Reading a nanobody interface with the ribonuclease P protein

The starting design is a 126-residue nanobody modelled against the ribonuclease P protein component from the Patescibacteria group. It sits with its CDR2 and CDR3 loops across the target's strands and neighbouring helices.

Target: MSLKISCLTKGKDFDQIFKCGRSYYSSYFGLKILPSQTETSRLGIVISGKVSKKARERNQLKRRIREFFRLEIGKLKPGYDFLVIALPGAADKKYRDMVALLRQSLDRLKLLK

Starting design: EVQLVESGGGLVQPGGSLRLSCAASGFTSSIHIDSWVRQAPGKGLEWIGRIFEFDIVFYNPSLKSLVTISRDNSKNTLYLQMNSLRAEDTATYYCARNVPGDDGIIRDDPDNPDYWGQGTTVTVSS

A model of the two together, with the target as the first chain:
């Protein structure tokens, strides 16, 4: 195929991470990254209804993932967008187990300082 | 040998609907990210959408109301449902698949997916 679709990062256009970037899948999380045109890093979180039928559980998991990134962002390379995809079983993980899996994924993706 | 084979293209009247299929065979990875892409005559590639694990789908915003991407893992088949077709939807439609490399990382580049299908042509006659 000689024609091209470029991965275009248009300032604050977070949607590019859904079609471009690098990802690593652990047992309970997919983690996708894309360099951003800005110095600030951004986080998106996708939780399938198949993770939990209870909205309360899905919202709790989303809050825990945000907390992880808020606390850890200083240890990460700057200027990346992150997309976390929660897989079945993720809602049953204790916070420390979630942290270990997410750090493993960040290490595999070469994002730890 | 790995293959992606699209089917279901053809001639359709404006306002009509069409479902395209992409049959996957020979793949060993249980984890993959699949996409639909189209190319209108004389134009560049246009990304339509992407389906992730557990049927999480993200669409090109300009096409979101017109298309539905789904997958049947028991048949190793990816689908593109298109509705309310117009002449500008005339194109060759390709499926594409990205899989983990030896390091476990899936690398997404819409211009260079790991695998392409051969394409199926849809003509909307106005």
């Amino acid at each position: 195929m000689s024609l091209k679709i470029s991965c275009l990062t248009k300032g604050k256009d977070f949607d590019q991470i859904f079609k471009c970037g690098r990802s690593y899948y652990s047992s309970y999380f997919g983690l996708k990254i894309l360099p951003s045109q800005t110095e600030t890093s951004r986080l998106g979180i996708v939780i399938s209804g198949k993770v939990s039928k209870k909205a309360r559980e899905r919202n709790q998991l989303k809050r825990r993932i945000r907390e992880f990134f808020r606390l850890e962002i200083g240890k990460l390379k700057p200027g990346y967008d992150f997309l976390v995809i929660a897989l079945p079983g993720a809602a049953d993980k204790k916070y420390r187990d979630m942290v270990a899996l997410l750090r493993q994924s960040l290490d595999r993706l070469k994002l730890l300082k | 040998e790995v293959q992606l084979v699209e089917s279901g293209g053809g001639l359709v009247q404006p306002g009509g609907s069409l479902r395209l299929s992409c049959a996957a065979s020979g793949f060993t990875s249980s984890i993959h990210i699949d996409s639909w892409v189209r190319q209108a005559p004389g134009k560049g590639l246009e990304w339509i959408g992407r389906i992730f694990e557990f049927d999480i789908v993200f669409y090109n915003p300009s096409l979101k109301s017109l298309v539905t991407i789904s997958r049947d893992n028991s048949k190793n088949t990816l689908y593109l449902q298109m509705n309310s077709l117009r002449a500008e939807d005339t194109a060759t439609y390709y499926c594409a698949r990205n899989v983990p490399g030896d390091d476990g990382i899936i690398r997404d580049d819409p211009d260079n997916p790991d695998y392409w299908g051969q394409g199926t042509t849809v003509t909307v006659s106005s």

Numbering is sequential along each chain and follows no antibody scheme. Every structure and binding outcome here is a computer prediction, with nothing measured.

In CDR2, binder Phe52 and Phe58 gather around target Phe18, while Arg50 hydrogen-bonds to the target backbone at Phe18 and Lys19. CDR3 runs alongside a target strand, pairing its backbone with Gly21 and Ser23. This design is the first running best, and every swap is made in the binder.

The first step is D103N in CDR3, where the backbone of Asp103 hydrogen-bonds to target Arg108. Next to the running best, the variant is predicted to bind far worse, and it has no reliable pose. Asparagine keeps the shape but drops the charge, so attraction to the arginine may matter.

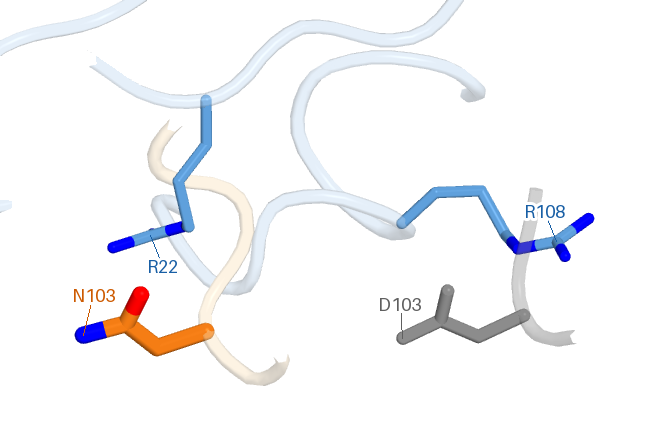
D103N overlaid on the earlier pose, with the old side chain gray, the new one orange, and target Arg22 and Arg108 blue. Each close-up shows one of several predicted models, with close polar atoms joined by dashes; the text follows the consensus of the predictions, so the two can differ.

Next come D108F and D111L. Binder Asp108 touches target Cys20, pairs backbones with Gly21 and forms a salt bridge with Lys32; binder Asp111 meets target Lys4 and hydrogen-bonds to the backbone of Ile5. Once both swaps are introduced, the predicted interaction weakens sharply, leaving the placement uncertain. Two carboxylates have become hydrophobic groups, and either loss could be responsible.

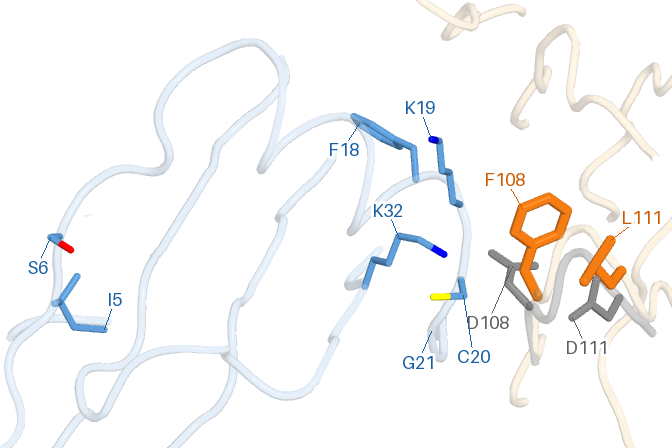
D108F and D111L near target Ile5, Cys20, Gly21 and Lys32.

D108I then changes only the residue that bridges to target Lys32. In this variant, the binder's modelled hold is far weaker, and no dependable pose emerges. The lost charge pair is a likely cause, though isoleucine's branched shape may also fit poorly.

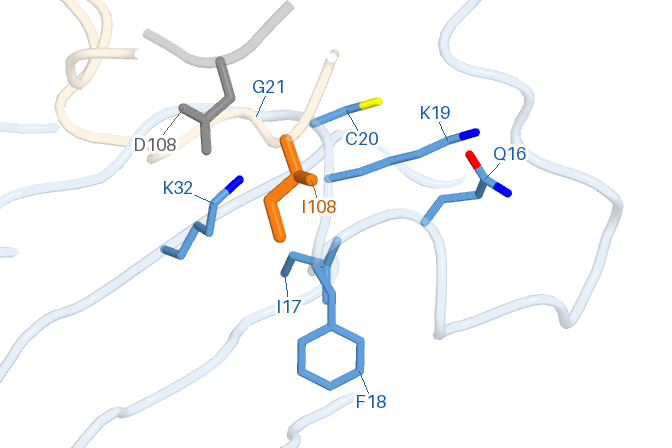
D108I overlaid on the earlier pose, beside target Cys20, Gly21 and Lys32.

The following step combines F52N and I105Q. Binder Phe52 rests against target Phe18, Lys32 and Ile85, and binder Ile105 against target Arg22 and Leu109. Compared with the running best, this variant is expected to bind far worse. It cannot be placed with confidence. Polar amides probably substitute badly for hydrophobic packing, but the two effects cannot be separated.

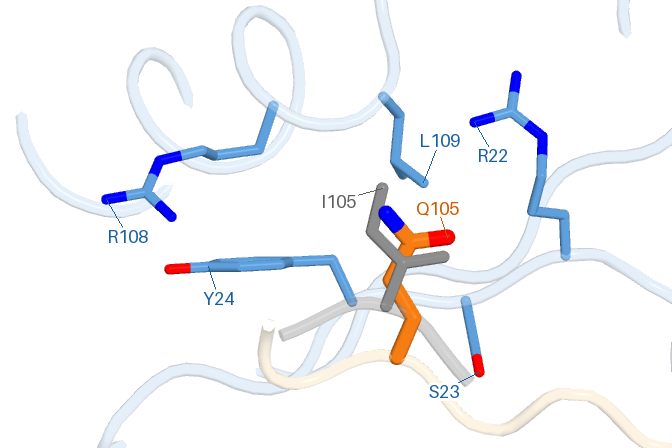
I105Q with target Arg22, Arg108 and Leu109.

G104A adds a methyl group where CDR3 just grazes target Ser23, Tyr24 and Arg108. With it in place, the computed interaction weakens greatly, and the pose is unresolved. Such light contacts do not explain the result; the loop may need glycine's small size or backbone freedom.

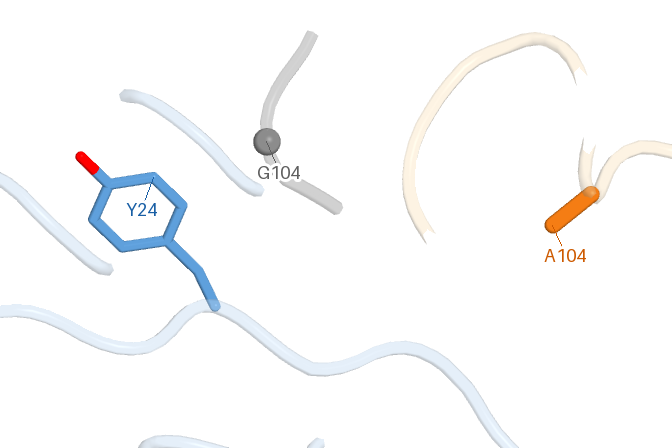
G104A overlaid on the earlier pose, beside target Tyr24.

Now take I106L with P110E. Binder Ile106 pairs backbones with target Ser23 and leans on Tyr25, while binder Pro110 touches target Ile5, Cys7 and Cys20. The variant's predicted hold is far weaker, with no trustworthy pose. Altered branching at one site or a new charge among nonpolar neighbours at the other could account for it.

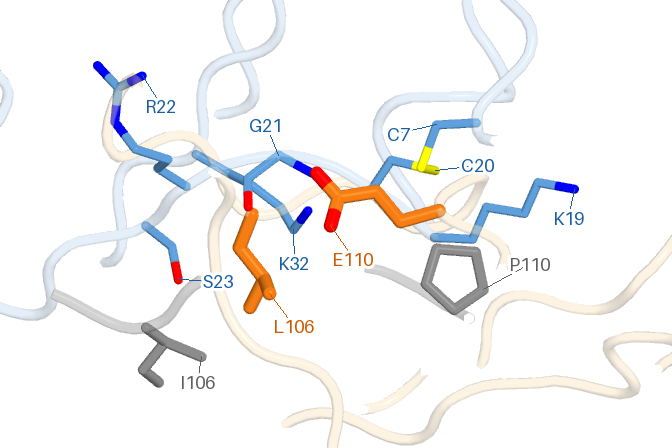
I106L and P110E overlaid on the earlier pose, near target Cys7, Cys20 and Ser23.

G104L and D109L place leucines at the lightly touching glycine and at an aspartate with no consistent target partner. Next to the running best, the variant is predicted to bind far worse, and its position is unclear. This fits a need for glycine at binder position 104, although D109L may contribute.

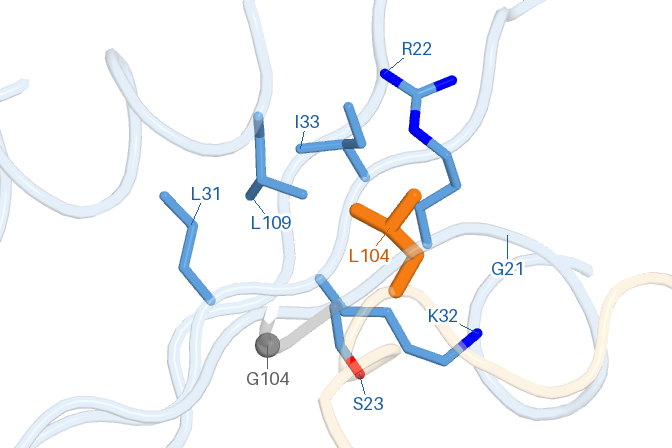
G104L overlaid on the earlier pose, near target Arg22, Ser23 and Leu109.

The next step, E53P, is in CDR2, where Glu53 lies against target Tyr25. Once proline is introduced, the modelled interaction strengthens, and this variant replaces the starting design as the running best. Pro53 still contacts Tyr25. Its nonpolar ring plausibly suits an aromatic face better than a carboxylate does, and it may also steady the loop.

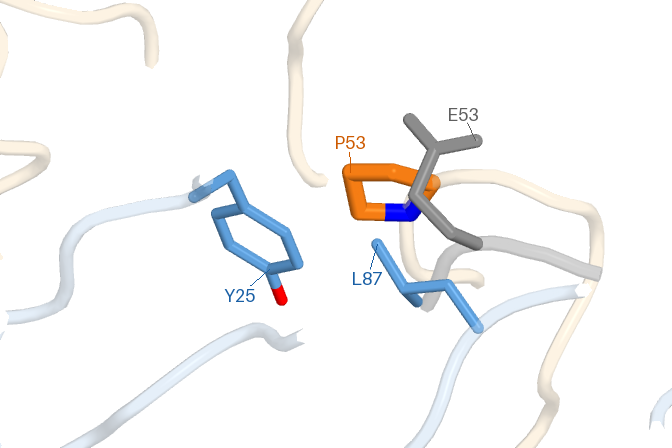
E53P with target Tyr25 and Leu87.

On that background come F58D and D108E. Binder Phe58 now touches target Asp15 and Phe18, and binder Asp108 retains its bridge to target Lys32. In this variant, the computed hold is far weaker, and no pose can be trusted. Asp58 would give up aromatic packing and bring a negative charge near Asp15, while Glu108 might be too long for the bridge. Neither explanation is isolated.

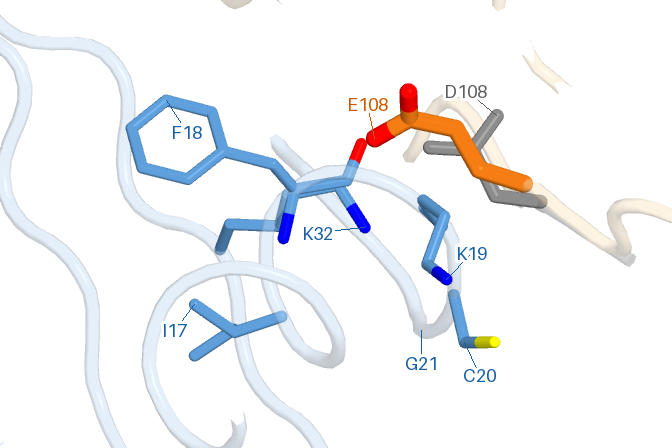
D108E overlaid on the earlier pose, near target Cys20, Gly21 and Lys32.

I106S puts a small polar residue where binder Ile106 meets target Ser23 and Tyr25. Against the running best, predicted binding is far worse. Ser106 keeps the backbone bond to Ser23 but loses Tyr25, while binder Pro110 picks up target Lys19. Backbone pairing alone therefore seems insufficient without a side chain to cover the tyrosine.

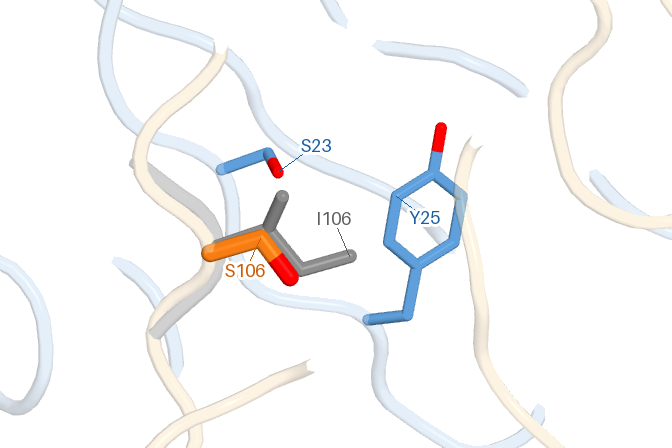
I106S with target Ser23 and Tyr25.

Consider next F58Y with P110I. Binder Phe58 contacts target Asp15 and Phe18, and binder Pro110 now rests on target Cys20. Once these swaps are introduced, the predicted interaction strengthens, and both join E53P in the running best. Tyr58 keeps the same partners, while Ile110 lies against target Lys19 and forms a backbone-to-backbone hydrogen bond with it. Binder Phe52 loses target Ile85, and binder Asp108 loses target Cys20. Proline has no backbone NH to donate, so replacing it may extend the pairing along the target, though this step cannot assign credit to either swap.

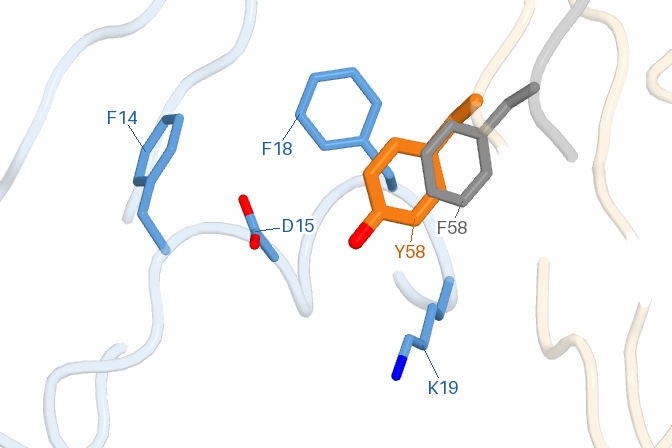
F58Y with target Phe14, Asp15, Phe18 and Lys19.

D55N and D108F change two binder aspartates that form salt bridges with target Lys50 and Lys32, respectively. In this variant, the expected hold is far weaker. Asn55 has no lasting contact, while Phe108 keeps the backbone bond to target Gly21 and touches Lys19, Cys20, Gly21 and Lys32. Binder Ile56 also loses target Val46. The added packing apparently cannot make up for the missing charge pairs.

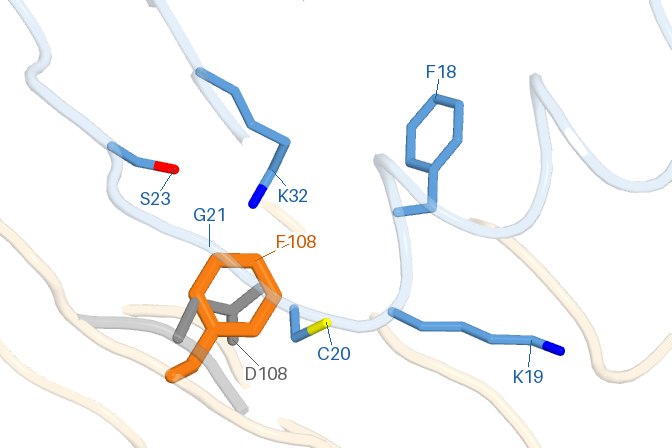
D108F with target Lys19, Cys20, Gly21 and Lys32.

F54G removes the CDR2 ring that rests on target Leu87 and Pro88. Next to the running best, the variant is predicted to bind better, so the swap is carried forward. Gly54 only skims target Ser48, Lys50, Leu87 and Pro88, but binder Phe52 regains target Ile85 and binder Asp108 regains target Cys20. Less bulk or a freer backbone may let the rest of the interface settle. A side chain can touch the target without helping.

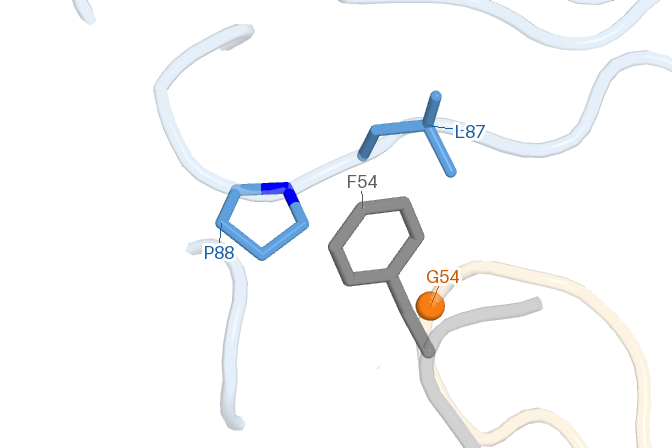
F54G with target Leu87 and Pro88.

The next step pairs D103I with D108I. Binder Asp103 bonds through its backbone to target Arg108, and binder Asp108 engages target Cys20, Gly21 and Lys32. With both isoleucines present, the modelled interaction weakens greatly. Neither holds a stable contact, the binder shifts, and the bonds from its Arg50 to target Phe18 and from its Ile110 to target Lys19 disappear. These aspartates may help position more than their own loop.

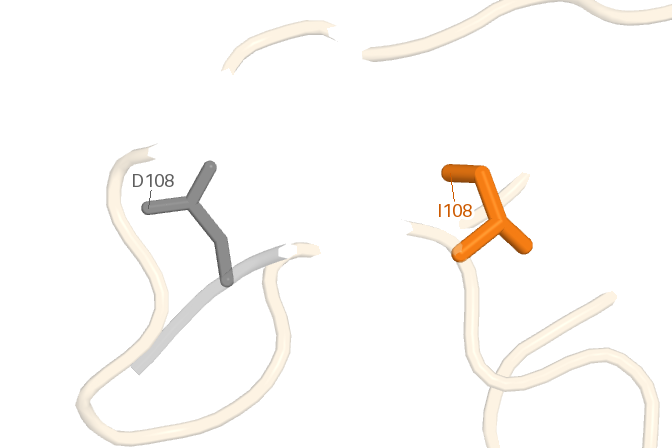
D108I, with the earlier binder overlaid on the new pose.

Y58F removes the hydroxyl from binder Tyr58, which at this point touches target Asp15, Phe18 and Lys19. The predicted hold is about unchanged, and the running best keeps tyrosine. Phe58 retains Asp15 and Phe18, so the ring seems sufficient. This suggests that P110I supplies most of the earlier joint gain.

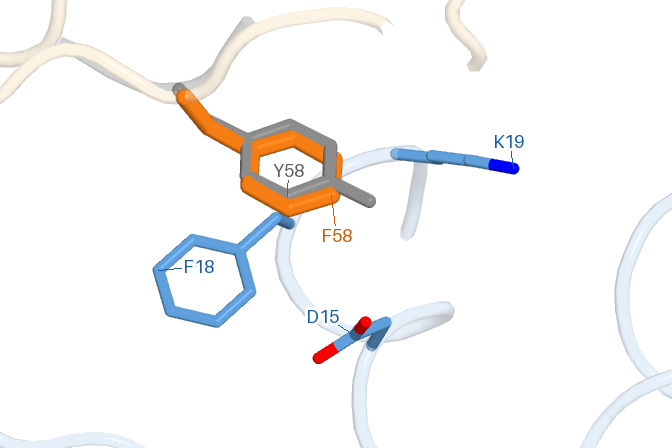
Y58F with target Asp15, Phe18 and Lys19.

I110V shortens the binder residue that touches target Lys19 and pairs with its backbone. Next to the running best, the variant is predicted to bind about equally well, and isoleucine stays. Val110 preserves both interactions, consistent with the backbone bond mattering more than the extra carbon. Binder Asp103 loses its backbone bond to target Arg108 at no evident cost, hinting that its importance lies in the side chain.

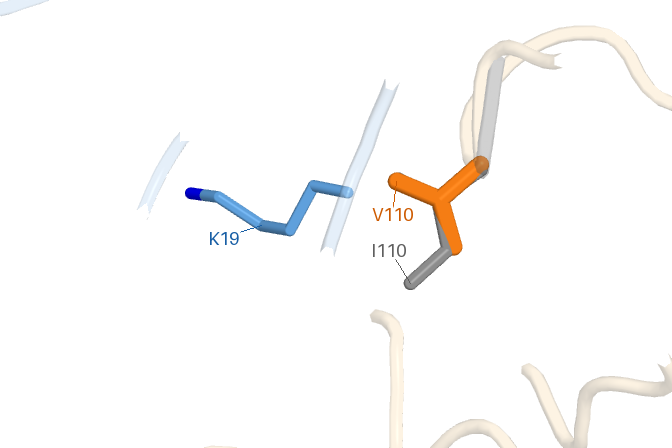
I110V with target Lys19.

The best design overall carries E53P, F54G, F58Y and P110I. It is predicted to bind far better than the start, with a confidently modelled interface.

Final design: EVQLVESGGGLVQPGGSLRLSCAASGFTSSIHIDSWVRQAPGKGLEWIGRIFPGDIVYYNPSLKSLVTISRDNSKNTLYLQMNSLRAEDTATYYCARNVPGDDGIIRDDIDNPDYWGQGTTVTVSS

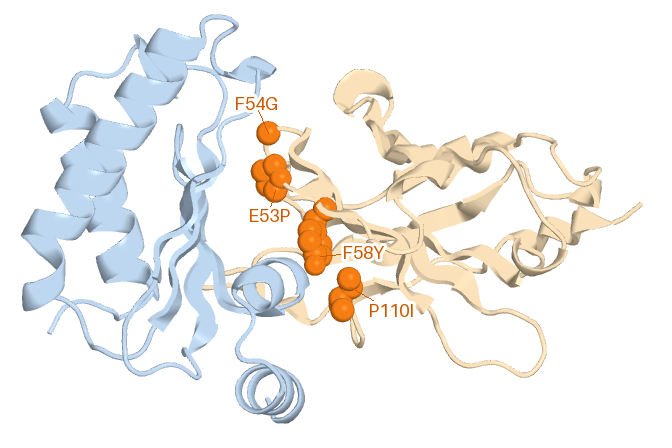
The final complex, with the target pale blue, the binder pale orange and the side chains changed from the start as orange spheres.

For this target, the predictions favor a CDR3 whose backbone pairs with target Ser23, Gly21 and Lys19 through binder positions 106, 108 and 110. They favor isoleucine at 106 to cover target Tyr25, aspartate at 108 to meet target Lys32, and isoleucine or valine at 110, where a free backbone NH appears useful. Binder Asp103 and Gly104 are best kept, since even modest swaps there carry large predicted costs.

In CDR2, the predictions favor proline at 53 against target Tyr25, glycine over phenylalanine at 54, and either phenylalanine or tyrosine at 58 beside target Phe18. Keeping the binder's hydrophobic Phe52 and Ile105 and its acidic Asp55 also looks prudent, though that evidence comes only from paired swaps. The changes to avoid are neutralizing the aspartates that face the target's basic residues, enlarging binder Gly104, and trading the hydrophobic side chain at 106 for a small polar one.